Engineer: The target is a bacterial reductase of the EthD family, or possibly one domain of it.

Its sequence: MMKVVFLVKRRGDLTVEEYRQYSTDVHAPMVTGLPGLRRYVVNYSLALDESQAPAYDGLVELWFESAEAFQSAMASDAGQAAVADQANFLDTGQTVMLVVDEVSLLG

The starting design, a 93-residue minibinder: GKEAYVERLMAVAANIAANENNPLYQSIMIGALAEGIKFRIERDPDFTEEDREFLRQGVAILERALESGDLDYGPALEEFLELMARLEERIRR

Modelled complex:
Amino acid sequence: MMKVVFLVKRRGDLTVEEYRQYSTDVHAPMVTGLPGLRRYVVNYSLALDESQAPAYDGLVELWFESAEAFQSAMASDAGQAAVADQANFLDTGQTVMLVVDEVSLLG
Amino acid sequence: GKEAYVERLMAVAANIAANENNPLYQSIMIGALAEGIKFRIERDPDFTEEDREFLRQGVAILERALESGDLDYGPALEEFLELMARLEERIRR
Repeated sequence: MMKVVFLVKRRGDLTVEEYRQYSTDVHAPMVTGLPGLRRYVVNYSLALDESQAPAYDGLVELWFESAEAFQSAMASDAGQAAVADQANFLDTGQTVMLVVDEVSLLG
Repeated sequence: GKEAYVERLMAVAANIAANENNPLYQSIMIGALAEGIKFRIERDPDFTEEDREFLRQGVAILERALESGDLDYGPALEEFLELMARLEERIRR
């Protein structure tokens, strides 16, 4: 199992509500169609202190069967379509990607 | 169609280029882009042999960038984008 994490910032011309709406209703269905994707979770940042905006608007988690499955998904038509769609709601130059080794310590 | 596909390739390449401070992301996605094109060339009857030659040249640009050891992918991605723009224009004629 391979896990990939994206930290994302919305496009500067979108409100948080517009970002969340597009991410959930338009973008997410493209991602759920990726071959070899086992789990997909979108975490939307909360503003716990209204005087301080969160550093990122979202944290996206993707679980693939393997590194090979991730590479194949990104090469697929569905993967290319999902990547191309990011410019419609994300500031893609501020996206951070991590490939991570997930260790479950409780649960 | 093939016009929409070429537009998608350019959008993907632009996404990769925008991540100039993340060479791990860039290298993975350049590899995926090249593999996707190679797979599509073999299976899409709408491409002429001339179209396929443009796409093969694009793949070669990407693969050479990965093989070079130079982590500045900007020039290769720009060359790829210029080549795809020329293909797009030819398809529209």

Where does it sit?

Analyst: On a mostly helical stretch of the target from Phe70 to Gly93, and on the strand residues Phe6 and Met97. The binder's first helix lies along target Gln80 to Gln86, while its second covers Met74, Ala75 and the strands. Binder Arg8 and Arg40 form salt bridges with target Asp77. All structures and binding changes here are a computational model's predictions, not observations.

Engineer: Each mutant is compared with the template, the best design so far. What do Y5L and R8Y do?

Analyst: That mutant comes out far behind in the prediction. Binder Tyr5 only grazes the target, and Leu5 makes no lasting contact. Tyr8 lies against target Gln80, Ala81 and Ala84 and hydrogen-bonds to the Ala81 backbone, but cannot replace arginine's salt bridge to Asp77. The lost charge may be the cost, though either swap could contribute.

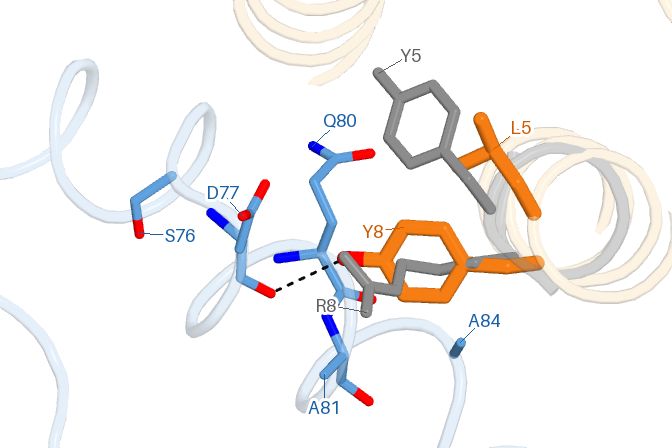
R8Y and Y5L near target Asp77, Gln80, Ala81 and Ala84, with old side chains gray, new ones orange and target residues blue. In every panel, a dashed line is a polar contact in that particular model; some don't hold up in repeat predictions, and the text doesn't count them.

Engineer: What about L33F with R40I?

Analyst: The prediction puts it far behind. Binder residue 33 just brushes target Gln80 as either leucine or phenylalanine, while Ile40 gives up the salt bridge to Asp77. That loss is a plausible cause, but the larger ring could also disturb the binder's own packing.

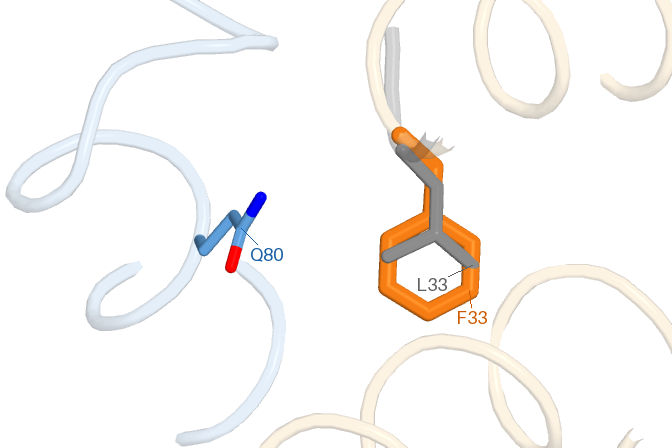
L33F beside target Gln80.

Engineer: And N15Q with Y25F?

Analyst: It comes out behind in the prediction. Binder Asn15 rests on target Val83 and hydrogen-bonds to Gln86. The longer Gln15 keeps Val83 and reaches Ala87, but bonds to Thr92 instead. Binder Phe25 keeps tyrosine's contacts with target Phe6 and Met97, and binder Arg8 adds packing against Asp77. The redirected bond or the missing hydroxyl may be responsible.

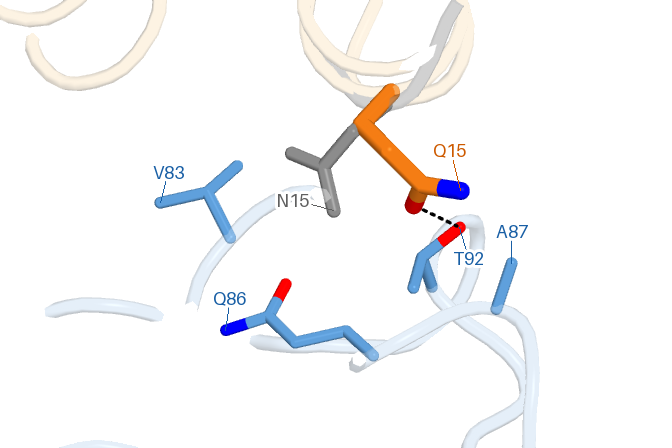
N15Q among target Val83, Gln86, Ala87 and Thr92.

Engineer: How do R8E and A18N fare?

Analyst: Far behind in the prediction, with no reliable placement on the target. Binder Glu8 would put a negative charge where arginine pairs with target Asp77, so repulsion is a reasonable guess. Asn18 also adds bulk where alanine skims target Thr92 and Gly93.

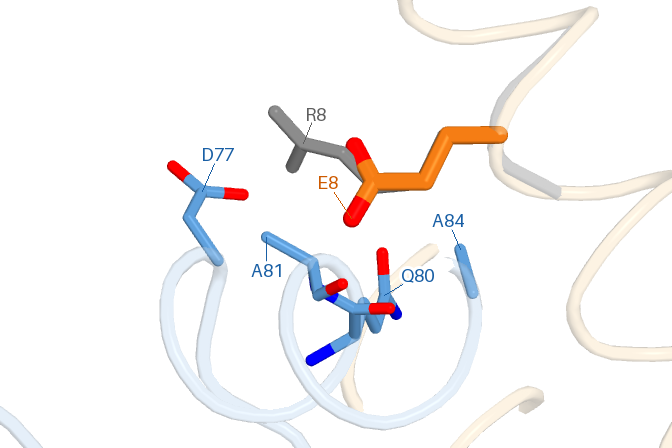
R8E laid onto the template's pose, near target Asp77, Gln80, Ala81 and Ala84.

Engineer: What happens with R8Q and Y25W?

Analyst: This pair lands far behind in the prediction, and its position is uncertain. Glutamine removes the binder's charge opposite target Asp77, and tryptophan may be too large for tyrosine's place against target Phe6 and Met97. Their effects cannot be separated.

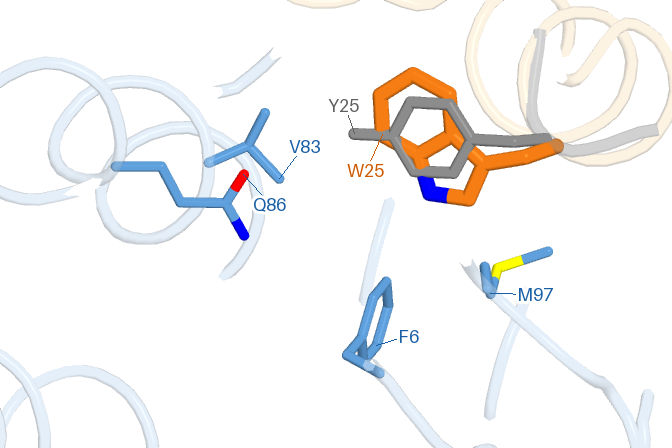
Y25W laid onto the template's pose, near target Phe6, Val83, Gln86 and Met97.

Engineer: And N15L alone?

Analyst: That one swap leaves the design far behind in the prediction, without a trustworthy pose. Leucine is about asparagine's size and could in principle cover target Val83, but it cannot hydrogen-bond to Gln86. This suggests that binder position 15 needs its short polar side chain.

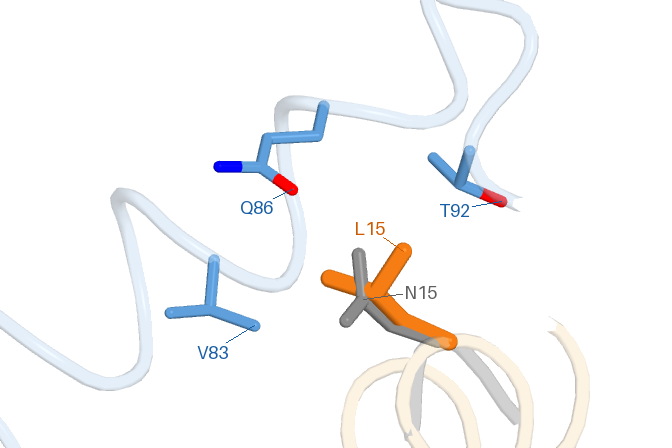
N15L laid onto the template's pose, near target Val83, Gln86 and Thr92.

Engineer: What of Y25R with A32E?

Analyst: In the prediction it falls far behind and finds no convincing way to sit. In the template, binder Tyr25 meets target Phe6 and Met97, and binder Ala32 fits against target Met74 and Ala75. Both swaps bring charge to nonpolar surfaces, where shedding water is probably costly.

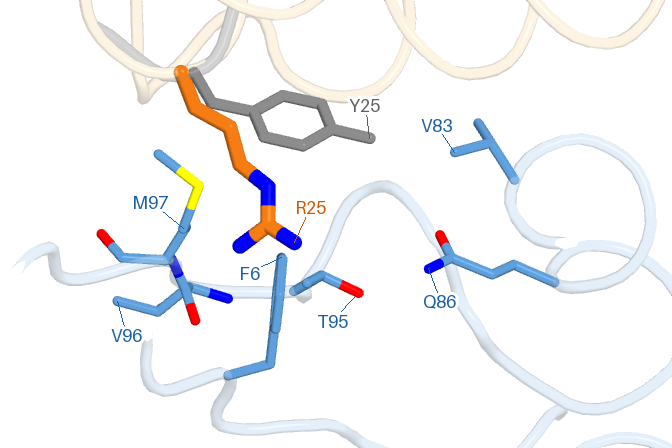
Y25R laid onto the template's pose, near target Phe6, Val83, Gln86 and Met97.

Engineer: How about N19K with R40Y?

Analyst: They come out behind in the prediction. Binder Lys19, in a loop, keeps asparagine's hydrogen bond to the target's Thr92 backbone and adds contact with Thr95. Tyr40 loses the Asp77 salt bridge, and binder Met29 slips off target Val83. The missing bridge may outweigh the added contact.

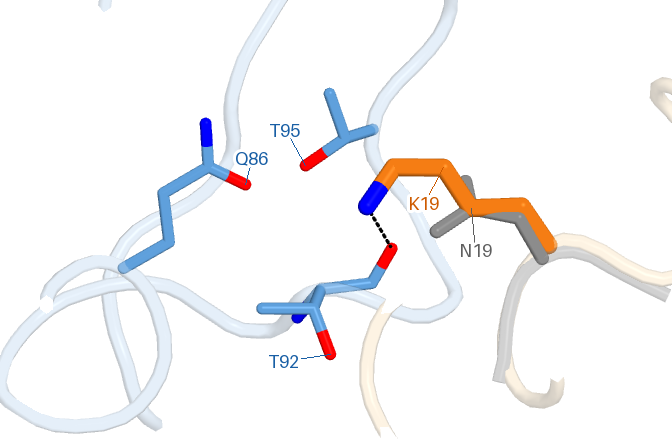
N19K near target Gln86, Thr92 and Thr95.

Engineer: What does L24E do?

Analyst: It comes out ahead in the prediction and becomes the template. Binder Leu24, on the second helix, touches target Met97, whereas Glu24 has no lasting partner on the target. The contacts do not explain the gain, though glutamate may suit a partly exposed position.

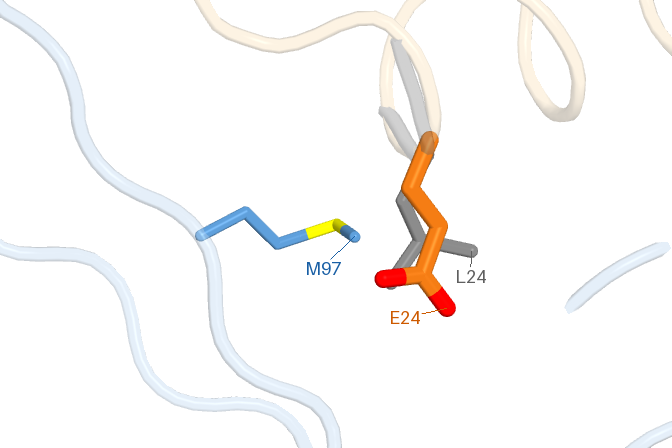
L24E beside target Met97.

Engineer: On that template, what about N19D with M29F?

Analyst: The mutant is far behind in the prediction. Binder Asp19 loses the hydrogen bond to the target's Thr92 backbone. Phe29 keeps methionine's contacts with target Met74 and Val83 and adds Met97. Meanwhile binder Asn15 trades its Val83 packing and Gln86 bond for a bond to the Val83 backbone. Either swap could be shifting that sensitive residue.

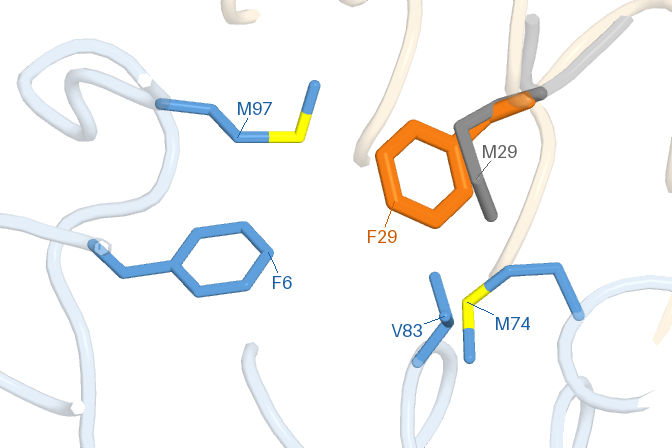
M29F among target Phe6, Met74, Val83 and Met97.

Engineer: And A18V?

Analyst: The prediction places it behind. Binder Val18 presses on target Thr92 and Gly93, which alanine only skims, but binder Tyr25 loses target Phe6. Extra bulk at the end of the first helix may lift the binder away from a more useful contact.

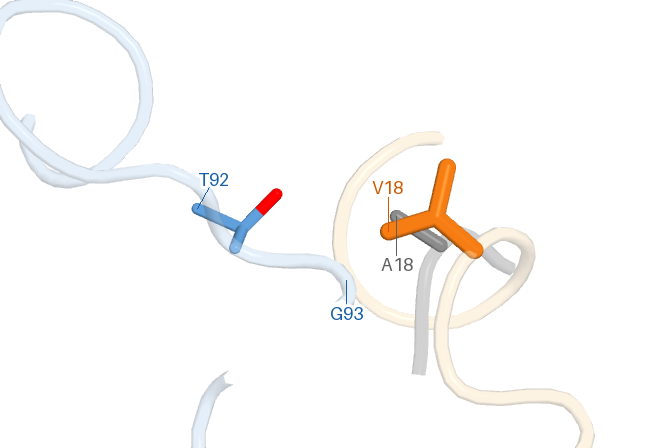
A18V beside target Thr92 and Gly93.

Engineer: What do A11L and N19H give?

Analyst: Together they come out ahead in the prediction, so both join Glu24 in the template. Binder Leu11 offers more nonpolar surface than alanine to target Ala84. His19 gives up the Thr92 backbone bond and leans on target Thr95, while binder Asn22 gains a hydrogen bond to the target's Met97 backbone. Binder Val12, Asn15 and Met29 lose contact with target Ala84, Thr92 and Val83, respectively. The loop may settle better, but neither swap can be credited alone.

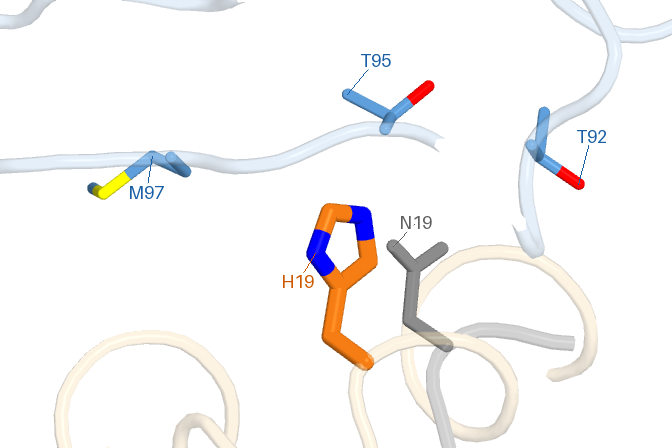
N19H near target Thr92, Thr95 and Met97.

Engineer: What about E35K?

Analyst: It comes out level in the prediction, and the template stays. Binder residue 35 lies against target Ala75 with either charge, probably through the nonpolar stem both side chains share. Binder Arg8 loses its Asp77 salt bridge without an evident net cost.

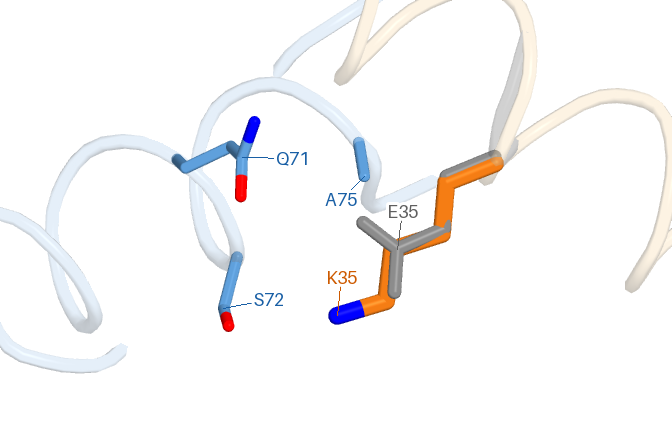
E35K near target Gln71, Ser72 and Ala75.

Engineer: And I28E with M29W?

Analyst: That mutant trails far behind in the prediction, with no dependable pose. In the template, binder Ile28 contacts target Phe70 and binder Met29 contacts target Met74. Glutamate would put charge against an aromatic ring, and tryptophan may crowd the adjoining space. Either could disrupt the fit.

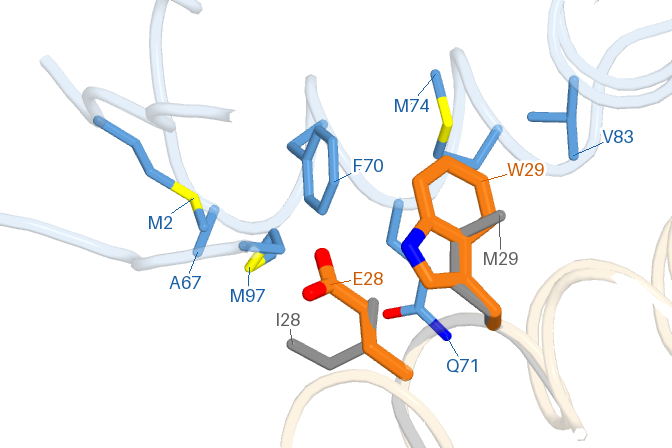
M29W and I28E laid onto the template's pose, near target Phe70, Gln71, Met74 and Val83.

Engineer: How does the binder's D70S do?

Analyst: The prediction has it about even, so it is not kept. Neither aspartate nor serine in this binder loop makes lasting contact with the target, which fits the lack of effect.

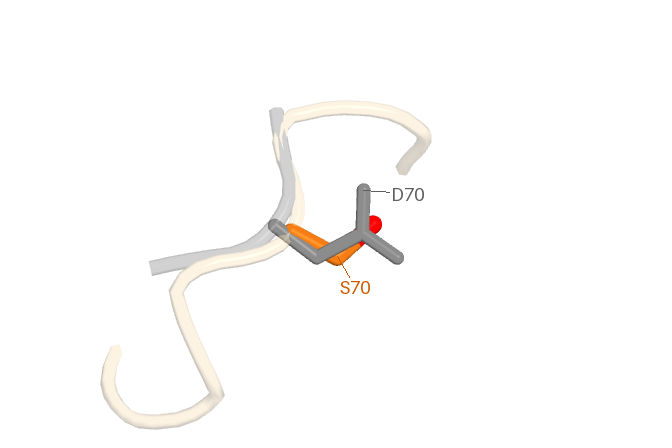
D70S, with no target residue close enough to draw.

Engineer: What about F39R with L71R?

Analyst: The pair comes out ahead in the prediction, and both are kept. Binder Phe39 has no stable target partner, but Arg39 reaches from the second helix to hydrogen-bond with target Ser72. Binder loop residue 71 stays out of steady contact before and after. The backbone of binder Ile28 gains a bond to target Gln71, and binder Arg43 forms a salt bridge with Asp77 as Arg8 loses its own. These polar links may explain the gain, though the two swaps are not separated.

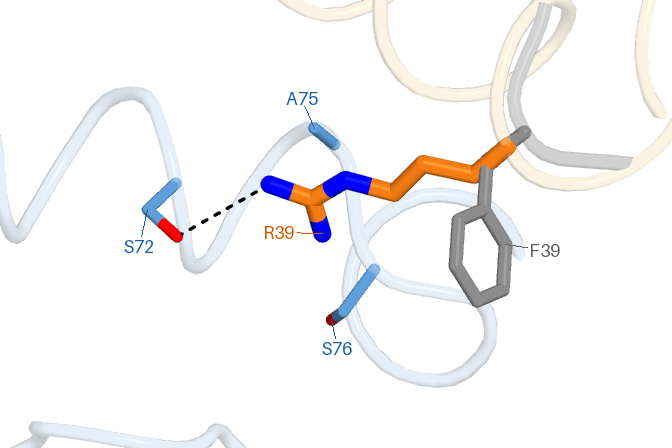
F39R near target Ser72, Ala75 and Ser76.

Engineer: Which design is best overall?

Analyst: That one, carrying A11L, N19H, L24E, F39R and L71R. It comes out far ahead of the start in the prediction, with a confidently modelled interface.

Its sequence: GKEAYVERLMLVAANIAAHENNPEYQSIMIGALAEGIKRRIERDPDFTEEDREFLRQGVAILERALESGDRDYGPALEEFLELMARLEERIRR

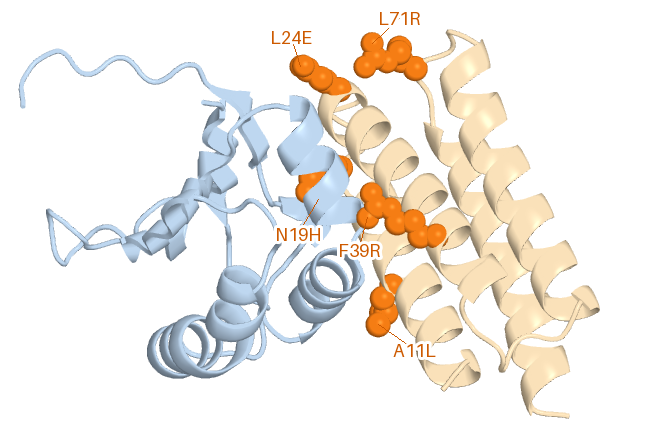
The whole final complex, with the target pale blue, the binder pale orange and side chains that differ from the start as orange spheres.

Engineer: So what does this target want from a binder?

Analyst: The predictions favor a close nonpolar fit bordered by polar links. On the binder's first helix, Leu11 and Val12 cover target Ala84, with Val12 also meeting Gln80 and Val83. On the second, Tyr25 meets target Phe6 and Met97, Ile28 meets Phe70, Met29 meets Met74, and small Ala32 fits against Met74 and Ala75.

Among the polar links, binder Asn15 bonding to target Gln86 has the clearest support. Binder Asn22 bonds to the target's Met97 backbone, and binder Arg39 to target Ser72. Target Asp77 appears to want an arginine nearby, though which one can vary: in the final design it is binder Arg43. Binder position 24 favors glutamate over leucine, and position 35 accepts either charge.

The predictions argue against leucine at binder position 15 and extra bulk at 18. Less certainly, because those swaps come in pairs, they disfavor removing Arg8 or Arg40, adding charge at 25, 28 or 32, and putting larger rings at 25 or 29.